# Nanobody design against an Acinetobacter DUF2218 domain-containing protein

Target sequence: MMSTALIPTFQAERMTKRLVKHWEHKFPVQKTDLYHEIQMPTALVRLTPLDEHLQVEIKILQPDVNIIQLQKVVIDHLERMSHQTLTAQWQ

Starting nanobody, numbered sequentially along the chain: QVQLQESGGGLVQAGGSLRLSCTYSGQTSSIGIFGWFRQAPGKERETVATIIVANDATQYADAVKGRFTISRDNAKDTVYLEMNSLKPEDTAVYYCASISRVSSTGFAKNWGQGTQVTVSS

Here is the predicted structure of the unmutated complex.
Amino acid sequence: MMSTALIPTFQAERMTKRLVKHWEHKFPVQKTDLYHEIQMPTALVRLTPLDEHLQVEIKILQPDVNIIQLQKVVIDHLERMSHQTLTAQWQ
Amino acid sequence: QVQLQESGGGLVQAGGSLRLSCTYSGQTSSIGIFGWFRQAPGKERETVATIIVANDATQYADAVKGRFTISRDNAKDTVYLEMNSLKPEDTAVYYCASISRVSSTGFAKNWGQGTQVTVSS
Repeated sequence: MMSTALIPTFQAERMTKRLVKHWEHKFPVQKTDLYHEIQMPTALVRLTPLDEHLQVEIKILQPDVNIIQLQKVVIDHLERMSHQTLTAQWQ
Repeated sequence: QVQLQESGGGLVQAGGSLRLSCTYSGQTSSIGIFGWFRQAPGKERETVATIIVANDATQYADAVKGRFTISRDNAKDTVYLEMNSLKPEDTAVYYCASISRVSSTGFAKNWGQGTQVTVSS
């Protein structure tokens, strides 16, 4: 199961770096020139900073994961990292 | 909990190869990720390679892609890191780690003691 949101923001790169810094002591993070991917036993969370958006992708790895709860956890953290209210429409 | 023990480190010439082993024991049924990490003197610890138990997907740091391979052998309760074409910049203490799911939202991370890899030119 895969869920994607494209979040309007001018802070995409800063938000990404701050969220990665927050979670990297708990979870492995794969870093490329394009994105960071936080690896949880239950899901993959990929953050791709773009010019005026942040792309967030969530891939569920276990069937008993509440994806709506995870989506909320990710957005709540990003709002704290940016001091912004964020608009996310998940697909 | 989960116990992890690394072995296989040592001194090797540039261009050489080593295989690291990590034997795991304890409460292993809830482990979801195994990883190899490394820390060179004066640097932050970094992810080298991970393997996700759910689908056996592997991920590698850019610096080691094509040279290192993570694998696991469930029959031997062992995770491996095969390191080929070693470079002096690969010199570090290498750590095995595991991440277990301990509740619907909780995770526990466990570390091995580390094994030294030294690559001479």

All structures and outcomes described here were computed predictions, not experimental measurements.

## Round 1

Mutating nanobody Ile33 to Val and Gln59 to Leu was predicted to impair binding. Ile33 had rested against target Pro28, Gln39, Met40 and Pro41, while Gln59 hydrogen-bonded to target Gln30. The variant could not be placed reliably. Either the shorter side chain or the missing amide may have been responsible.

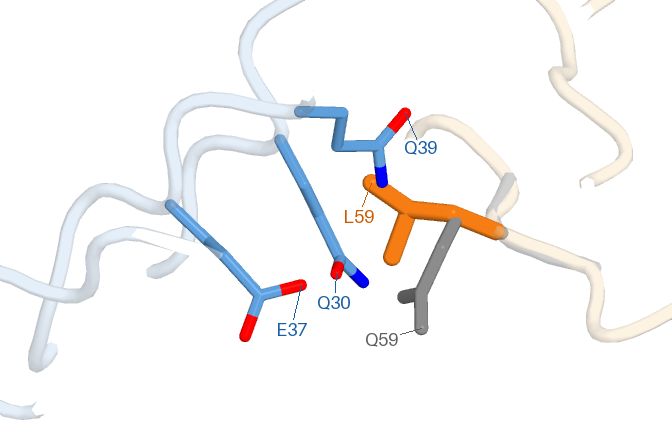
Gln59 to Leu overlaid on the earlier pose, with the old side chain gray, the new one orange, and target Gln30, Glu37 and Gln39 blue. Dashes in these pictures mark polar contacts in a single prediction; the text counts only contacts that most of the models share.

## Round 2

The calculation disfavored Phe107 to Met in CDR3. The ring had lain against target Phe27, Pro41 and Thr42, and no dependable binding mode emerged without it. A flexible methionine probably fitted this patch less well than a flat aromatic face.

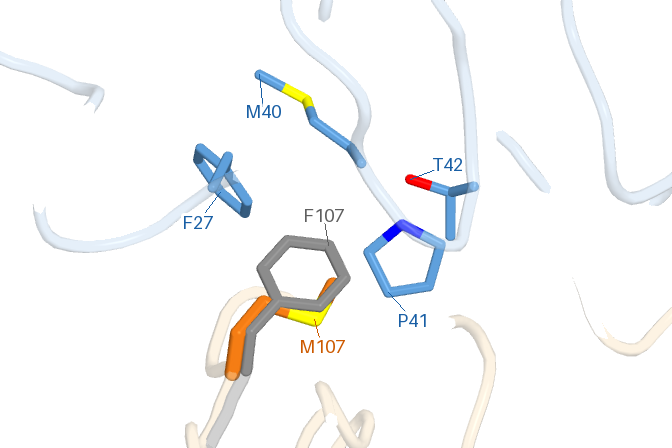
Phe107 to Met overlaid on the earlier pose, near target Phe27, Pro41 and Thr42.

## Round 3

Arg101 to Glu in CDR3 was expected to reduce affinity. Arginine had formed a salt bridge with target Asp64 and a hydrogen bond with target Gln62. The variant's placement was uncertain, but glutamate plausibly turned the attraction to Asp64 into repulsion.

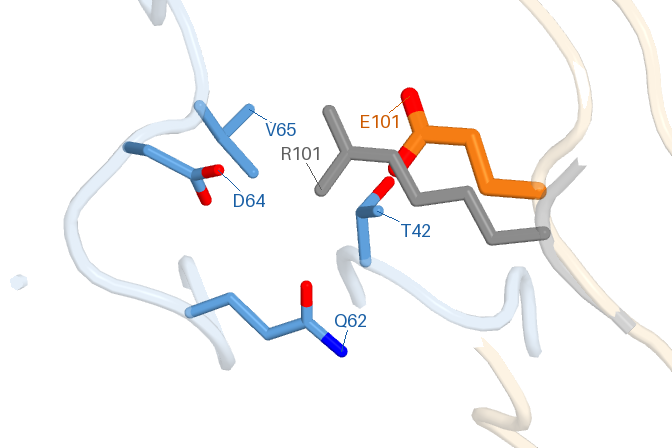
Arg101 to Glu beside target Thr42, Gln62 and Asp64.

## Round 4

With Lys109 to Met in CDR3, the modelled interaction got stronger. Lysine had only grazed target residues Glu24 through Phe27, whereas methionine settled against target Lys26. A neutral chain could presumably lie along that lysine's hydrocarbon stem without charge repulsion. This variant replaced the starting nanobody as the template for further mutations.

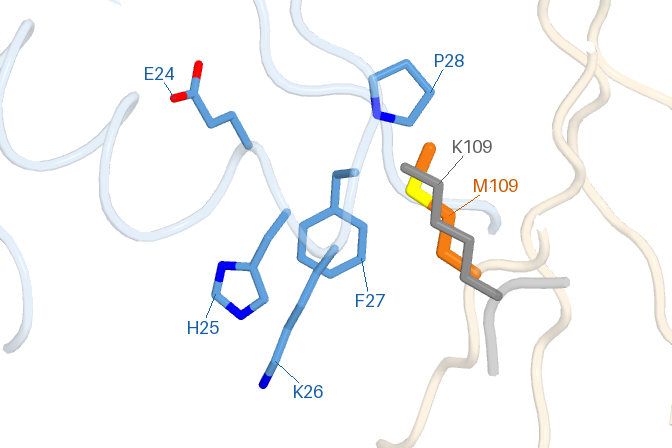
Lys109 to Met beside target His25, Lys26 and Phe27.

## Round 5

Gly32 to Ala in CDR1 and Ile52 to Tyr in CDR2 were together predicted to improve binding. Both new side chains met target Pro41. Tyrosine also kept isoleucine's contact with target Leu61 and hydrogen-bonded to the backbone of target Met40. These gains apparently outweighed some packing lost by nanobody Ile33 and Gln59. Both mutations entered the template.

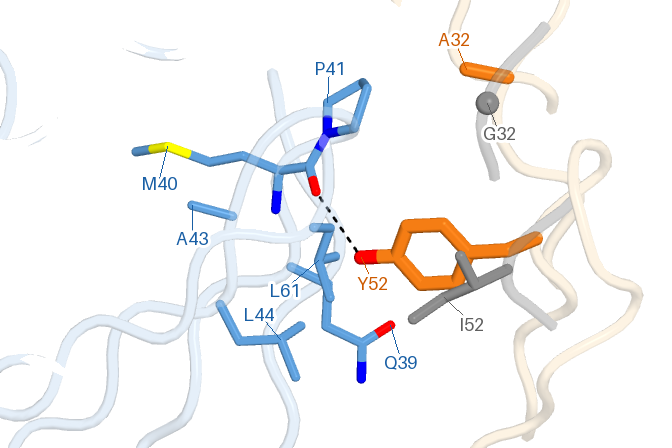
Ile52 to Tyr and Gly32 to Ala around target Met40, Pro41 and Leu61.

## Round 6

A variant combining Thr50 to Ile and Tyr52 to Trp in CDR2 was predicted to bind far more weakly. Thr50 had touched target Pro28 and hydrogen-bonded to target Gln39, a bond that an isoleucine side chain cannot make. With no credible complex, that loss could not be separated from the effect of enlarging residue 52.

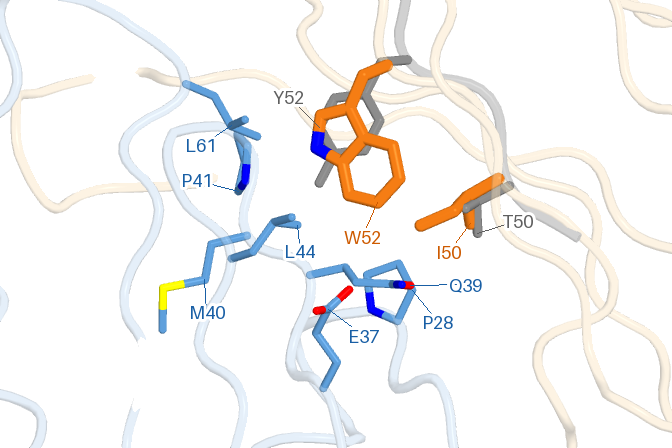
Thr50 to Ile and Tyr52 to Trp near target Pro28, Gln39 and Pro41.

## Round 7

Ala32 to Gly, paired with Ile99 to Leu in CDR3, left predicted affinity about the same. Glycine largely let go of target Pro41, and residue 99 traded target Pro28 for Phe27. Nanobody Ile33 and Tyr52 gained packing against target Met40, while Met109 left target Lys26. The changes seemed to cancel, and the template was kept.

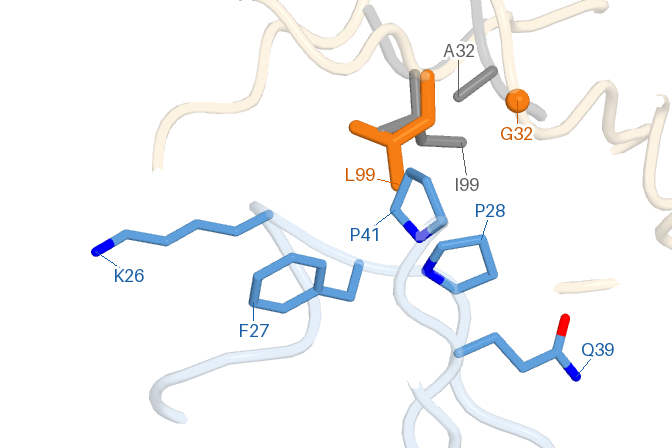
Ile99 to Leu and Ala32 to Gly near target Phe27, Pro28 and Pro41.

## Round 8

Gln59 to Ser with Met109 to Asp was strongly disfavored by the calculation, and no reliable arrangement was found. In the template, Gln59 of CDR2 only brushed the target, whereas Met109 leaned on target Lys26. Replacing that nonpolar contact with a short, charged group was a plausible cause, though neither mutation was tested alone.

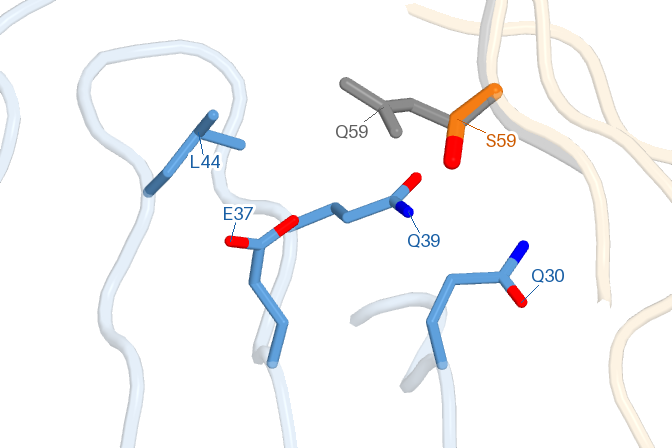
Gln59 to Ser overlaid on the earlier pose, near target Gln30, Glu37 and Gln39.

## Round 9

The modelled interaction got weaker with Tyr52 to Leu. Leucine still reached target Pro41 but lost target Leu61 and the hydrogen bond to the target Met40 backbone. Hydrophobicity alone appeared insufficient at a site that rewarded reach and a polar group.

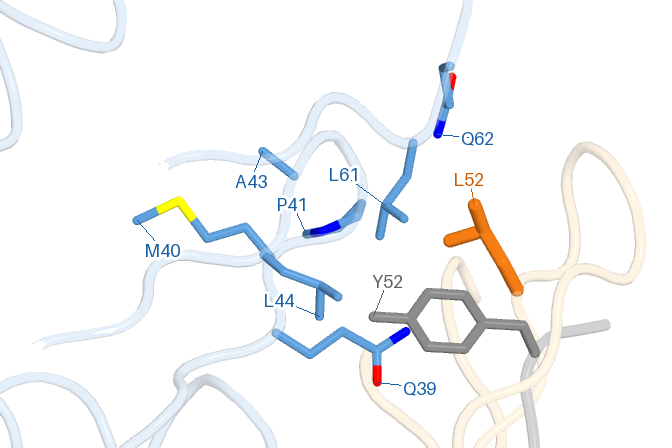
Tyr52 to Leu beside target Met40, Pro41 and Leu61.

## Round 10

Thr50 to Gly was expected to reduce affinity sharply. Threonine had engaged target Pro28 and Gln39, but glycine held no consistent contact, and the nanobody docked differently. This suggested that threonine's packing and hydrogen bond helped set the binding orientation.

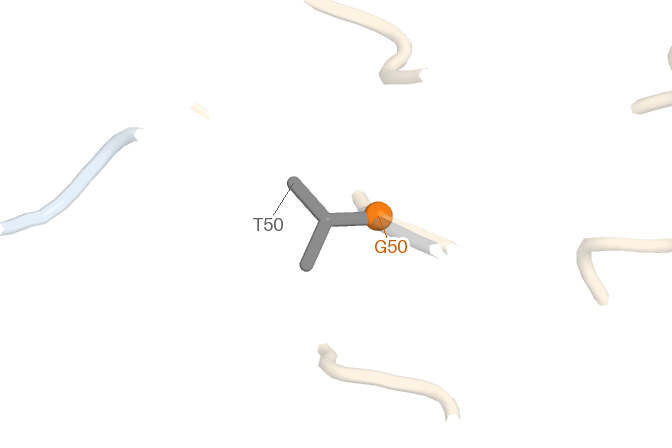
Thr50 to Gly with the old nanobody overlaid on the new pose and no target residue close enough to draw.

## Round 11

Together, Tyr52 to His and Met109 to Leu were predicted to impair binding severely. No trustworthy complex remained to explain why. Histidine may have been too short to span target Met40, Pro41 and Leu61, and branched leucine may have fitted poorly against target Lys26.

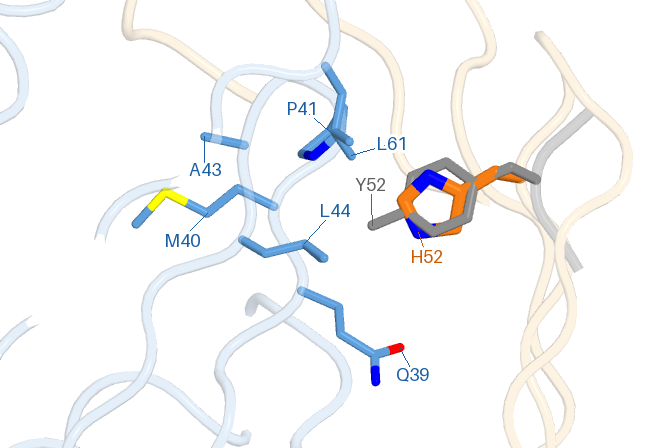
Tyr52 to His beside target Met40, Pro41 and Leu61.

## Round 12

The calculation heavily disfavored Ala32 to Gly combined with Tyr52 to Asp. Both original residues had covered target Pro41, and the variant had no well-defined placement. Since glycine had been tolerated in round 7, the likelier cause was a short, charged aspartate facing a largely nonpolar surface.

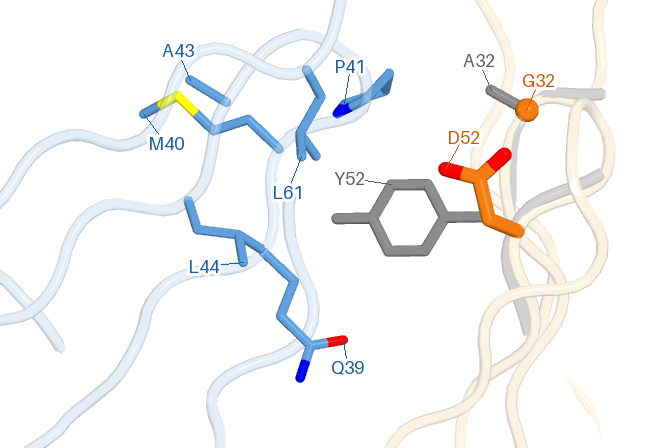
Tyr52 to Asp and Ala32 to Gly overlaid on the earlier pose, near target Pro41, Leu44 and Leu61.

## Round 13

Arg101 to Tyr and Phe107 to Tyr made little difference to modelled binding, so the template stood. Arg101 had by now only skimmed the target, while Tyr101 touched target Pro41 and hydrogen-bonded to target Gln62. Tyr107 preserved the ring contacts with target Phe27 and Pro41. The contacts did not explain why nothing was gained.

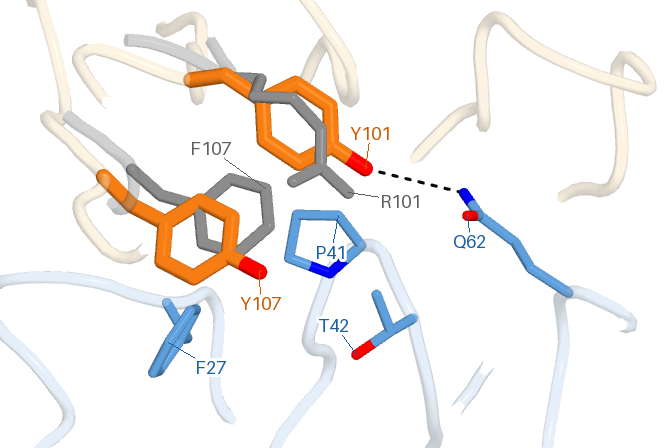
Arg101 to Tyr and Phe107 to Tyr near target Phe27, Pro41 and Gln62.

## Round 14

Tyr52 to Trp with Phe107 to Tyr was expected to enhance affinity, and both joined the template. Tryptophan retained tyrosine's contacts, added packing against target Gln39 and Leu44, and hydrogen-bonded to the target backbone at Pro41 as well as Met40. Residue 107 kept the same partners. This pointed to the broader indole ring, although neither mutation was isolated. It also cast suspicion on Ile50 in round 6.

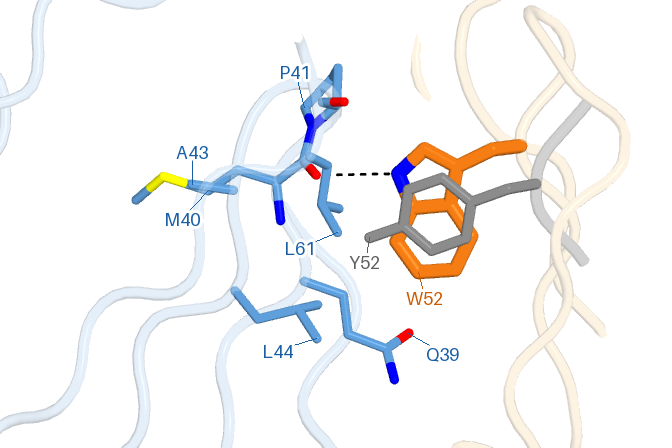
Tyr52 to Trp among target Gln39, Met40, Pro41, Leu44 and Leu61.

## Round 15

After Ala32 to Leu, the nanobody was predicted to bind much more weakly. Alanine's methyl group had sat against target Pro41, and the variant could not be positioned with confidence. A branched leucine may have crowded this close approach.

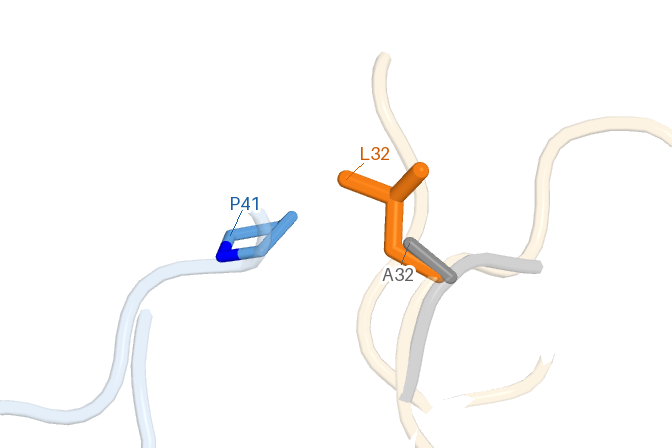
Ala32 to Leu overlaid on the earlier pose, beside target Pro41.

## Round 16

Ala32 to Tyr and Trp52 to Tyr weakened the modelled interaction. Tyr32 found room against target Met40 and Pro41 and hydrogen-bonded to the target Gln39 backbone, so bulk was not strictly excluded there. However, residue 52 lost its Gln39 packing and its bond to the Pro41 backbone, while nanobody Ile33 and Met109 parted from target Pro41 and Lys26, respectively. Either mutation could have carried the cost.

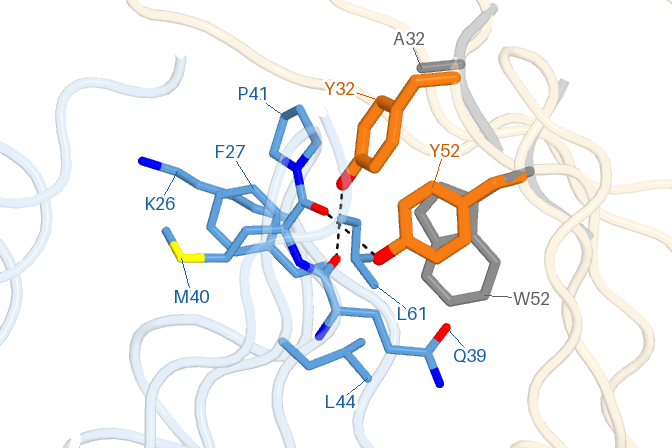
Ala32 to Tyr and Trp52 to Tyr near target Gln39, Met40, Pro41 and Leu61.

## The best design and what the target wants

The best design came from round 14 and was predicted to bind far more tightly than the start, with a confidently modelled interface. It carried Gly32 to Ala, Ile52 to Trp, Phe107 to Tyr and Lys109 to Met.

Final sequence: QVQLQESGGGLVQAGGSLRLSCTYSGQTSSIAIFGWFRQAPGKERETVATIWVANDATQYADAVKGRFTISRDNAKDTVYLEMNSLKPEDTAVYYCASISRVSSTGYAMNWGQGTQVTVSS

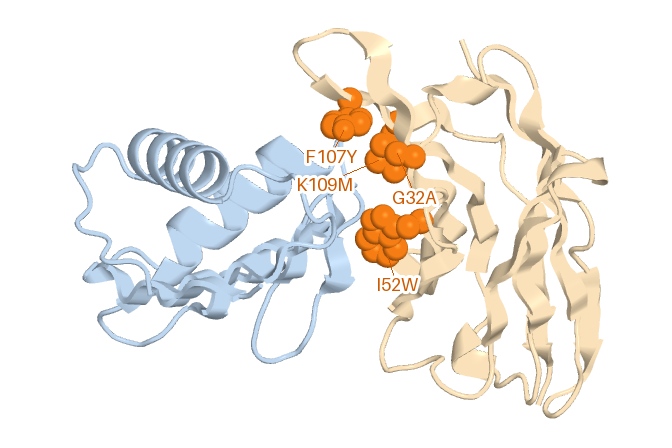
The final complex, with the target pale blue, the nanobody pale orange and the mutated side chains as orange spheres.

The predictions favored a binder that surrounded target Pro41 and covered the loop from His25 to Pro28. Nanobody position 52 did best with a large aromatic able to hydrogen-bond to the target backbone, and position 50 with threonine facing target Gln39. Position 107 suited phenylalanine or tyrosine against target Phe27 and Pro41, and position 109 suited methionine beside target Lys26. Nanobody Ala32 and Ile33 added packing at Pro41, Phe37 and Ile99 covered Pro28, and framework Thr47 bonded to the backbone of target Val29.

The calculations argued against glycine at nanobody position 50, leucine at 32 or 52, methionine at 107 and glutamate at 101. Isoleucine at 50, histidine or aspartate at 52, and aspartate or leucine at 109 also looked worth avoiding, though each was tested only alongside another mutation.